# Side-chain changes in a minibinder against NrdH-redoxin

The binder covered a surface of NrdH-redoxin from Ornithinimicrobiaceae formed by two helical segments and the loops and strand beside them. This surface presented a leucine, a threonine and a tryptophan among polar and charged side chains. All structures and effects described here were computed, with outcomes judged by interface scores, and none was measured experimentally.

Target sequence: MPWWRRERTPGAEPRVEMLSRPGCHLCDQMLAVAREQVDEVRVRDIDAERAAGDMDQQEHDRWSTEVPVLIVDGEPVARWRLEPGELRLALSRGRRRGSGR

Starting design, an 87-residue minibinder: NPRARRLMRRAIKRFERELRKKGLITPELEELIRKFREAVKTQPTAFDVRKSVFDAFNEYSNKYPNPAVDDVFVDLMEDLRAIVKAQ

Folding the sequences together gives this model.
Amino acid sequence: MPWWRRERTPGAEPRVEMLSRPGCHLCDQMLAVAREQVDEVRVRDIDAERAAGDMDQQEHDRWSTEVPVLIVDGEPVARWRLEPGELRLALSRGRRRGSGR
Amino acid sequence: NPRARRLMRRAIKRFERELRKKGLITPELEELIRKFREAVKTQPTAFDVRKSVFDAFNEYSNKYPNPAVDDVFVDLMEDLRAIVKAQ
């Protein structure tokens, strides 16, 4: 089974994730913007995932120049810079699925 | 790929031009730009150039944080990403 298939297993995952790495200035900025709107942001440290064997070198190379990436409900919504409205819009879409309409 | 290298040099020139236009150039940014240009000359692929550029900027911006410079840099990264995708 591909490693990304096990990321689809349901659980108590927050709606909002951010792909990140340590010492990343832009990652710190994006996280600050995201946390103004939501308390739970799952930060996925791509260096830790590489060290744990959850990501091969080619995947790490790809993501190392793409971080930060903000993911809402499994969908990338912003890269490198997050405008507050982008997150609000993405949360609004997912809220329809969970709001009981 | 000589075409990709030409496009990357143009992207870095735009990056520098925007910084000068906005009055943001400093000796530290001039050194960073020199590192970007060296990466274009020496790295084997467009992907490797983009990685070197991103890593050098990350090191720079941790020392000299400036949101206005970040904005111009994101435009450069978008340019480089398009060049890499075209390879």
């Amino acid at each position: 089974m591909p490693w990304w298939r096990r990321e689809r297993t349901p659980g108590a995952e927050p709606r909002v994730e951010m792909l990140s790495r340590p010492g990343c200035h832009l990652c710190d900025q994006m996280l600050a913007v995201a946390r103004e709107q939501v308390d739970e942001v799952r930060v996925r440290d791509i260096d830790a995932e590489r060290a744990a064997g959850d990501m091969d070198q080619q995947e790490h190379d790809r993501w190392s120049t793409e971080v930060p990436v903000l993911i809402v409900d499994g969908e990338p919504v912003a890269r490198w810079r997050l405008e507050p409205g982008e997150l609000r819009l993405a949360l609004s879409r997912g809220r329809r699925r969970g709001s009981g309409r | 790929n000589p075409r990709a290298r030409r496009l990357m040099r143009r992207a870095i020139k735009r990056f520098e031009r925007e910084l000068r236009k906005k009055g943001l150039i400093t000796p530290e940014l001039e050194e960073l730009i020199r590192k970007f240009r060296e990466a274009v000359k020496t790295q084997p692929t467009a992907f490797d150039v983009r990685k070197s550029v991103f890593d050098a900027f990350n090191e720079y911006s941790n020392k000299y944080p400036n949101p206005a410079v970040d904005d111009v840099f994101v435009d450069l990264m978008e340019d480089l990403r398009a060049i890499v995708k075209a390879q």

The starting design engaged the target through its third and fourth helices. Helix 3 lay along target Arg62, Ser64, Thr65, Glu66 and Val67 and reached Gly23 and His25. Helix 4 covered target Leu26, Trp80 and Arg81. Every change below was made in the binder, and each candidate was built from and compared with the baseline, the best design up to that point.

## 1. Arg50Met/Ala56Ser

Arg50Met/Ala56Ser was predicted to improve binding and became the baseline. In helix 3, Arg50 had formed a hydrogen bond with target Thr65 and a salt bridge with Glu66, whereas methionine only grazed Thr65. Position 56 had no stable target contact as either residue. The contacts did not explain the gain, and neither change could be credited alone.

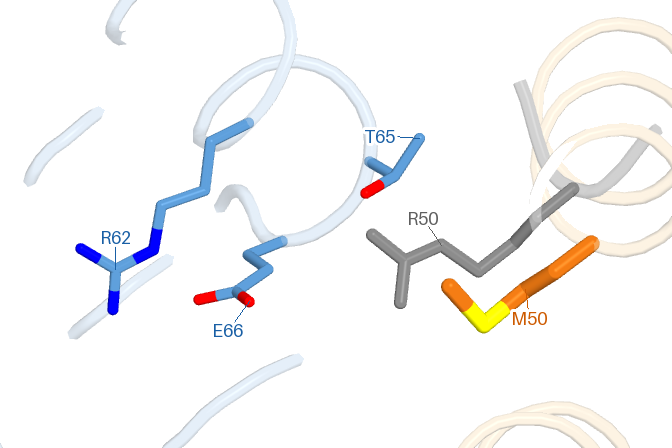
Arg50Met is shown with the old side chain in gray, the new one in orange, and target Arg62, Thr65 and Glu66 in blue. Throughout, dashed lines are the polar contacts of just the one model drawn; the discussion ignores those that don't recur across predictions.

## 2. Asn62His/Val74Leu

Asn62His/Val74Leu was inferior by the score and was not kept. Asn62 in helix 3 had hydrogen-bonded to the backbone of target Gly23, but histidine merely brushed Gly23 and His25. In helix 4, Leu74 retained valine's contacts with target Trp80 and Arg81 but not with Leu26. Binder Asn58 also lost its bond to Gly23, Asp70 its contact with Leu26, and Asp75 its salt bridge with target Arg81. The larger side chains may have shifted the seating of both helices.

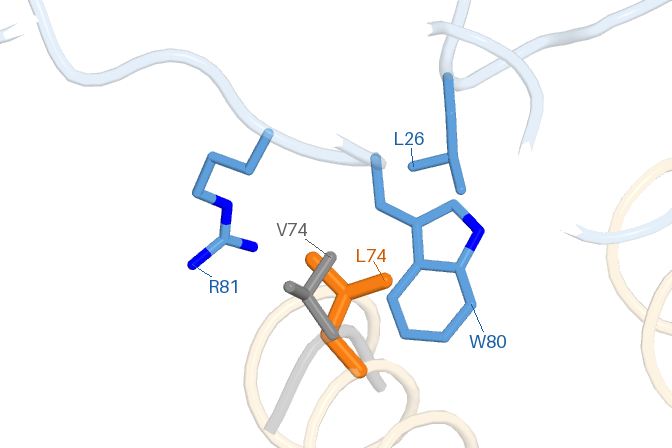
Val74Leu is shown with target Leu26, Trp80 and Arg81.

## 3. Met50Gln/Phe73Trp

The Met50Gln/Phe73Trp candidate was expected to be a weaker binder, so the baseline stood. Gln50 rested more fully against target Thr65 than methionine had, and Trp73 in helix 4 just reached target Leu26, where phenylalanine had made no lasting contact. Binder Lys51 gained a salt bridge with target Asp61. Further along helix 3, however, Asn58 and Asn62 lost their hydrogen bonds to target Gly23, and Ser61 parted from target His25. These losses may have outweighed the gains.

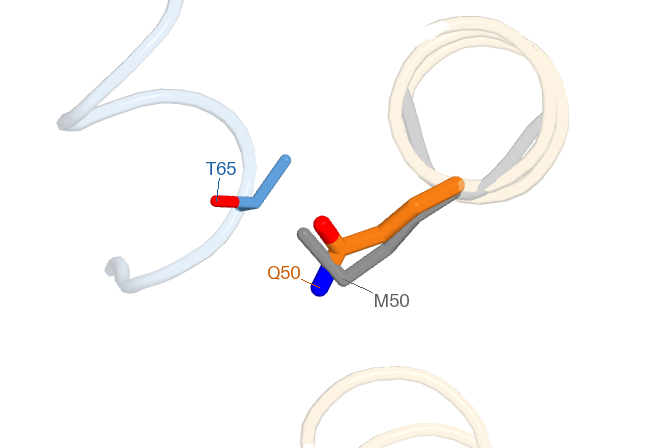
Met50Gln is shown beside target Thr65, with the old binder superimposed on the new pose.

## 4. Phe73Tyr

Phe73Tyr was predicted to impair binding and was dropped. Unlike the baseline phenylalanine, tyrosine settled against target Leu26, and binder Met50 gained contact with target Trp80. The added contacts did not account for the result. One possibility was that the new hydroxyl was costly to bury near a nonpolar leucine.

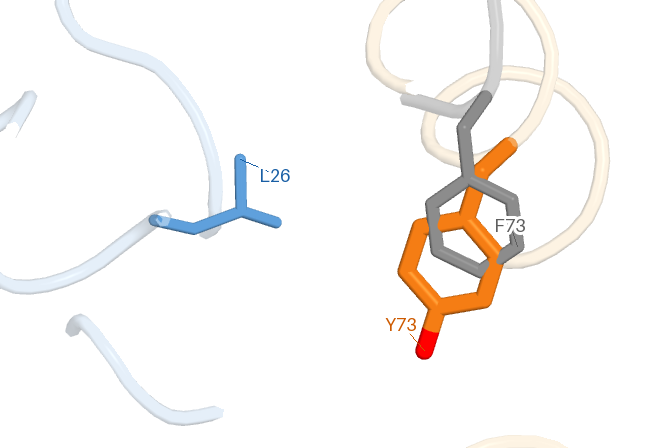
Phe73Tyr is shown beside target Leu26.

## 5. Asn58Ile/Val74Glu

Asn58Ile/Val74Glu was far inferior by the score and was discarded. Asn58 in helix 3 had hydrogen-bonded to the target backbone at Gly23 and His25, while Val74 had nestled among target Leu26, Trp80 and Arg81. The candidate could not be placed reliably on the target. Isoleucine cannot form side-chain hydrogen bonds, and glutamate brought a charge to a largely nonpolar contact, so either could have been responsible.

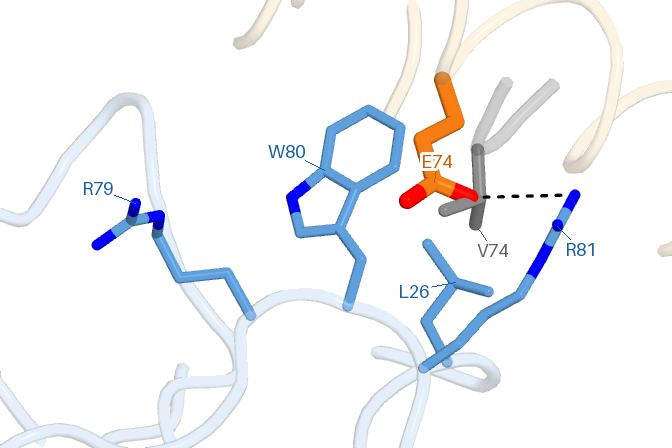
Val74Glu is shown with target Leu26, Arg79, Trp80 and Arg81.

## 6. Asp75Glu/Met77Lys

Asp75Glu/Met77Lys was predicted to be very harmful and was not adopted. In helix 4, Asp75 had paired with target Arg81, and Met77 had lain against target Trp80. No dependable binding geometry emerged for the candidate. Glutamate preserved the negative charge, which made the charged lysine beside the tryptophan the likelier cause, although the changes were not tested separately.

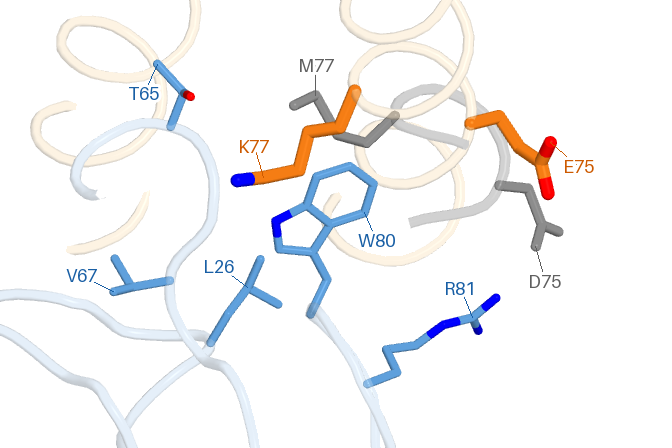
Asp75Glu/Met77Lys is shown with target Leu26, Thr65, Val67, Trp80 and Arg81.

## 7. Phe54Gln

Phe54Gln was superior by the score and was carried forward. Phe54 in helix 3 had covered target Ser64 and Thr65, whereas glutamine contacted only Thr65. Binder Met50 now reached target Trp80, and Phe73 reached target Leu26, although Asn58 lost its bond to target Gly23 and Asp75 its salt bridge with target Arg81. A slimmer, polar side chain may have suited the serine and threonine surface while letting nearby nonpolar residues close in.

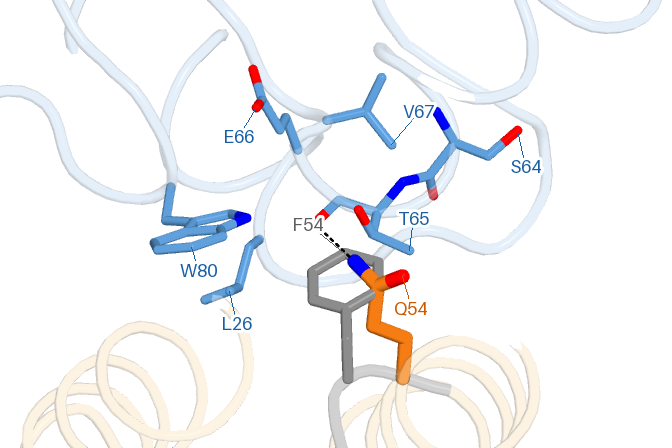
Phe54Gln is shown with target Leu26, Ser64, Thr65, Glu66, Val67 and Trp80.

## 8. Asp70Leu/Arg81Tyr

Asp70Leu/Arg81Tyr, both in helix 4, was predicted to impair binding severely and was rejected. Leu70 kept aspartate's contact with target Leu26 but not its hydrogen bond to His25. Tyr81 remained against target Arg79 and Trp80, but exchanged arginine's salt bridge with target Glu66 for a hydrogen bond and packing. Binder Gln54, Phe57 and Asn62 also lost contacts. Any relief of charge repulsion near target Arg79 was apparently too small to offset these losses.

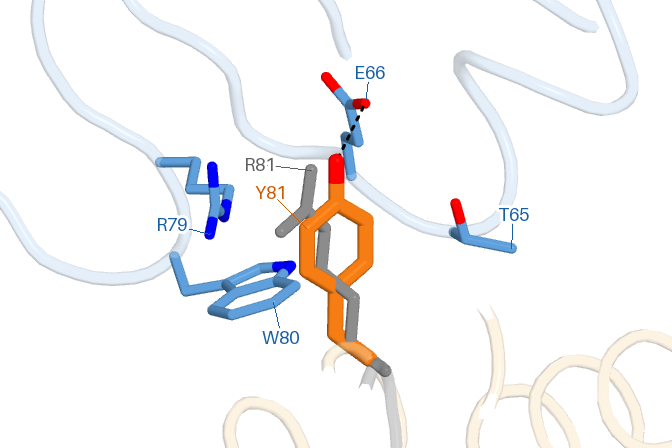
Arg81Tyr is shown with target Thr65, Glu66, Arg79 and Trp80.

## 9. Asn58Leu/Arg81Asp

With Asn58Leu/Arg81Asp, the design was expected to be a much weaker binder, and the baseline was retained. Asn58 had touched target Cys24 and bonded to the His25 backbone, while binder Arg81 had paired with target Glu66. The new contacts were unknown because the modelled complex was unreliable. Leucine lacked the hydrogen-bonding amide, and aspartate would probably have been repelled by Glu66.

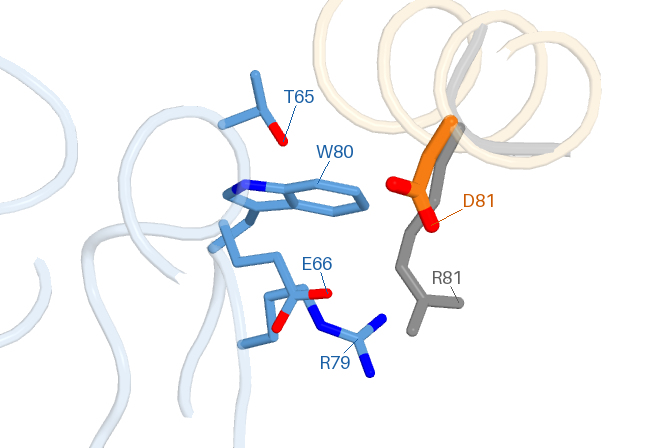
Arg81Asp is shown with target Thr65, Glu66, Arg79 and Trp80, with the candidate overlaid on the baseline pose.

## 10. Ile25Met/Lys51Leu

Ile25Met/Lys51Leu was predicted to be helpful, and both changes entered the baseline. Binder position 25 lay in a loop and made no persistent target contact before or after. In helix 3, Lys51 had only skimmed target Thr65, whereas leucine sat against both Ser64 and Thr65. Closer packing by a compact, uncharged side chain was a plausible explanation, but its contribution was not isolated.

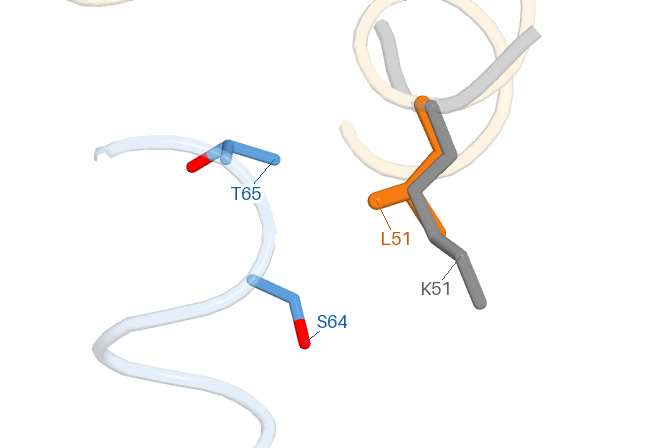
Lys51Leu is shown with target Ser64 and Thr65.

## 11. Asp48Arg

Asp48Arg was predicted to be harmless but offered no clear advantage, so it was not kept. Neither side chain at this helix 3 position engaged the target steadily, which probably explained why even a charge reversal was tolerated.

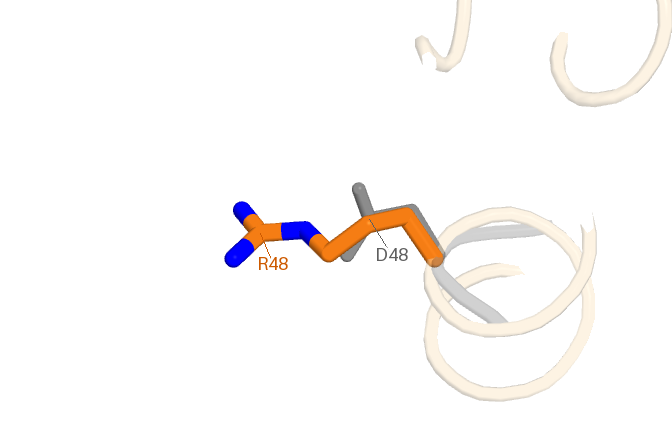
Asp48Arg is shown with no target residue near enough to be drawn.

## 12. Val74Met/Glu78Ile

By the score, Val74Met/Glu78Ile was far inferior, and it was set aside. Both original helix 4 residues had leaned on target Trp80, with Val74 also touching target Arg81 and Glu78 forming a salt bridge with target Arg79. The candidate's position on the target was uncertain. Removal of the acidic partner for Arg79, crowding by the longer methionine, or both may have been responsible.

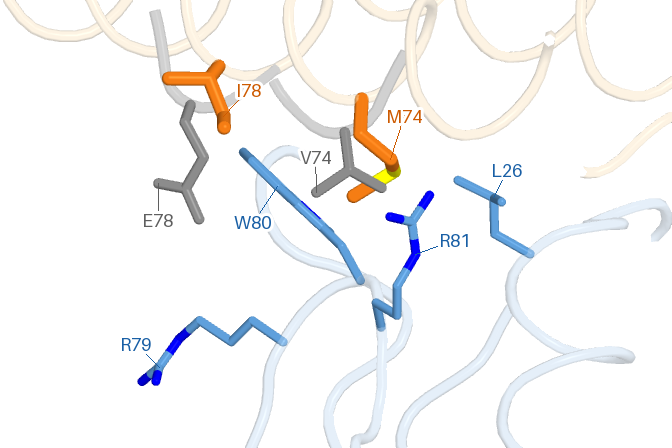
Val74Met/Glu78Ile is shown with target Leu26, Arg79, Trp80 and Arg81.

## 13. Gln54Thr/Met77Tyr

Gln54Thr/Met77Tyr was predicted to impair binding greatly and was discarded. In the baseline, Gln54 lay against target Thr65 and by now also hydrogen-bonded to its backbone, while Met77 met target Trp80. No trustworthy complex was obtained. Threonine may have been too short to reach the backbone, and a rigid tyrosine ring may have fitted Trp80 less well than flexible methionine.

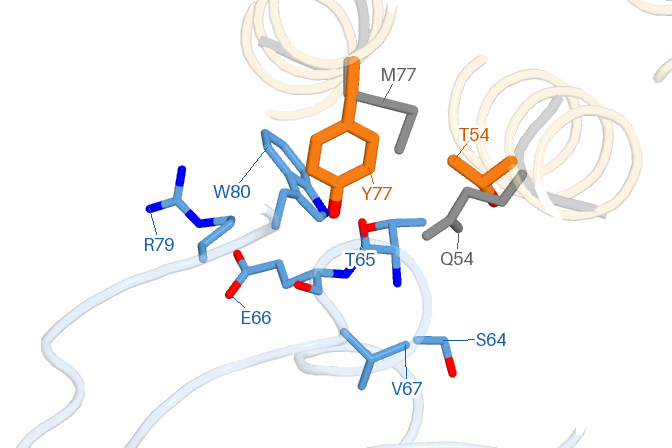
Gln54Thr/Met77Tyr is overlaid on the baseline pose near target Ser64, Thr65, Glu66, Val67, Arg79 and Trp80.

## 14. Phe73Gly

Phe73Gly was expected to yield a much weaker binder and was rejected. Removing the ring abolished its contact with target Leu26. Binder Asn58 also lost its hydrogen bond to the target His25 backbone, although binder Pro65 gained contact with that histidine. Glycine probably left a gap and may have destabilized helix 4. Together with the tyrosine and tryptophan candidates, this suggested a preference for a nonpolar ring of phenylalanine's size.

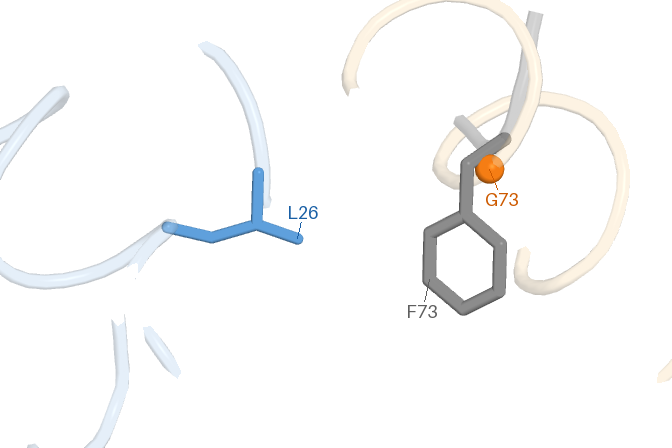
Phe73Gly is shown beside target Leu26.

## 15. Leu51Met/Glu78Asp

Leu51Met/Glu78Asp was predicted to be highly harmful and was not adopted. Both positions kept their partners: target Ser64 and Thr65 for Met51, and target Arg79 and Trp80 for Asp78. Elsewhere, binder Gln54 left target Thr65 for the Ser64 backbone and Phe57 lost target Leu26, while binder Phe47 and Arg81 gained contacts. The direct contacts did not explain so large an effect, though altered side-chain reach may have shifted the interface.

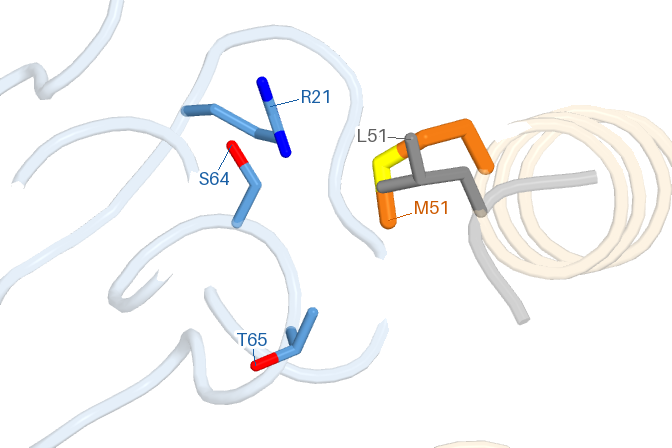
Leu51Met is shown with target Arg21, Ser64 and Thr65.

## 16. Asn58Leu/Arg81Tyr

Asn58Leu/Arg81Tyr was greatly inferior by the score, leaving the baseline in place. The changes removed the amide that had bonded to the target His25 backbone and the positive charge that had paired with target Glu66. The binding geometry could not be resolved with confidence. Each change had appeared in an earlier unfavorable pair, consistent with a role for these polar interactions, but neither was tested alone.

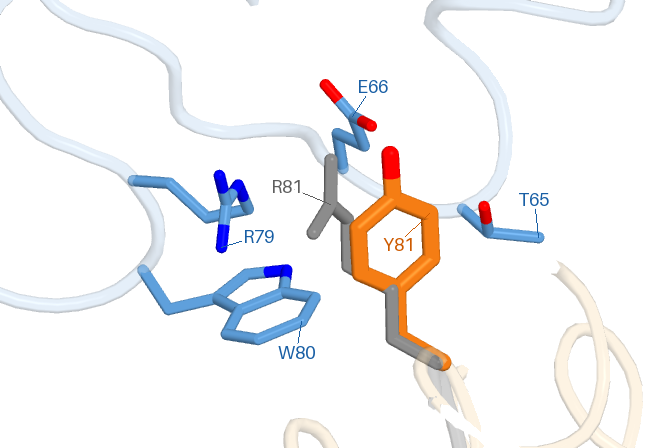
Arg81Tyr is overlaid on the baseline pose beside target Thr65, Glu66, Arg79 and Trp80.

## 17. Asn62Lys

Asn62Lys was about equal to the baseline by the score and was not carried forward. Lysine gave up asparagine's hydrogen bond to the target Gly23 backbone and found no stable partner. Binder Gln54 also lost its bond to the target Thr65 backbone. Both bonds therefore appeared dispensable here, which hinted that the earlier Asn62His/Val74Leu result reflected more than the loss of the Asn62 bond.

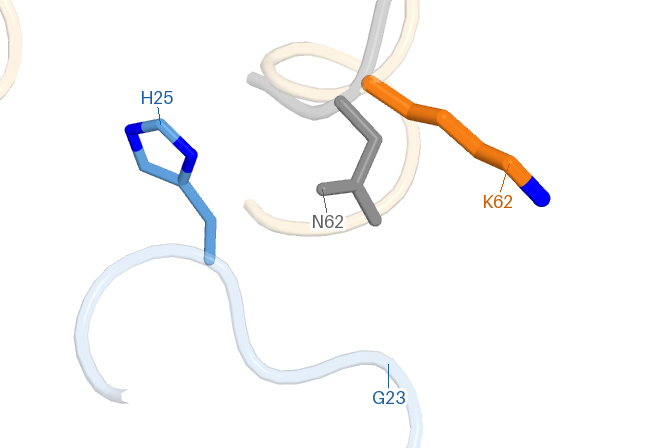
Asn62Lys is shown with target Gly23 and His25.

## 18. Phe47Lys/Asp70Thr

Phe47Lys/Asp70Thr was predicted to impair binding strongly and was dropped. Phe47 in helix 3 had rested on target Asp61 and Thr65; lysine kept the Thr65 contact and bonded to the Asp61 backbone. Thr70 still touched target Leu26 but lacked aspartate's hydrogen bond to His25. Binder Asn58 also lost its bond to His25, Phe57 left Leu26, and Gln54 switched its backbone bond from target Thr65 to Val67. A loosened hold around His25 was a plausible cause.

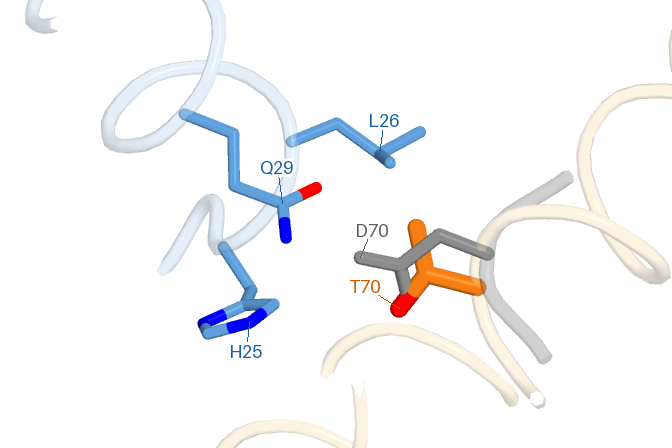
Asp70Thr is shown with target His25, Leu26 and Gln29.

## 19. Gln54Asn/Asp70Lys

The Gln54Asn/Asp70Lys candidate was expected to be a far weaker binder and was not kept. Gln54 had bonded to the target Thr65 backbone and Asp70 to target His25, but the candidate adopted no reliable orientation. Asparagine shortened the amide's reach, and lysine replaced a hydrogen-bond acceptor with a positive charge. Either could have contributed, although every candidate lacking Asp70 had fared very poorly.

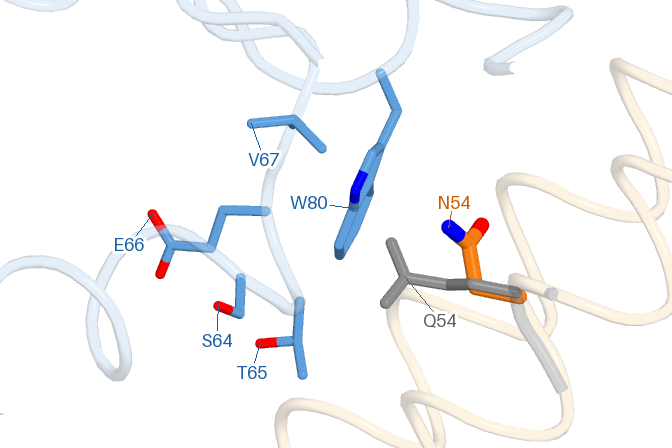
Gln54Asn is overlaid on the baseline pose with target Ser64, Thr65, Glu66, Val67 and Trp80.

## Final design

Candidate 10 was the best design overall and was far superior to the starting design by the score. It carried Ile25Met/Arg50Met/Lys51Leu/Phe54Gln/Ala56Ser, and its interface was predicted with confidence.

Final sequence: NPRARRLMRRAIKRFERELRKKGLMTPELEELIRKFREAVKTQPTAFDVMLSVQDSFNEYSNKYPNPAVDDVFVDLMEDLRAIVKAQ

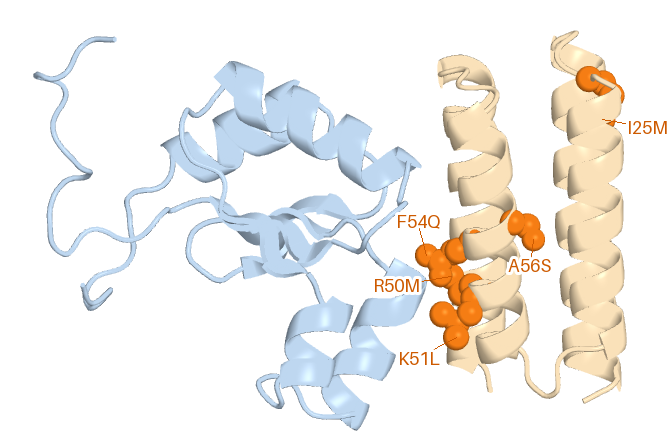
The final complex is shown with the target in pale blue, the binder in pale orange, and side chains that differ from the start as orange spheres.

## What the predictions favored

Along target Ser64 and Thr65, the predictions favored uncharged, medium-sized side chains on helix 3: Met50, Leu51 and Gln54, alongside the original Phe47. Only the benefit of Gln54 was shown by a single change. Around target His25 and Leu26, they favored hydrogen-bonding groups at binder Asn58 and Asp70, with nonpolar rings at Phe57 and Phe73.

Around target Trp80, the preferred helix 4 residues were the original ones. Small, nonpolar Val74 and flexible Met77 supplied packing, bordered by salt bridges from binder Asp71 to target Arg81, binder Glu78 to target Arg79, and binder Arg81 to target Glu66. Binder positions 48 and 62 tolerated a positive charge without benefit.

The predictions argued against glycine or tyrosine at binder position 73. With less certainty, because the changes came in pairs, they also argued against charge or added bulk at 74 and 77, shorter side chains at 54 and 78, and replacement of binder Asn58, Asp70 or Arg81.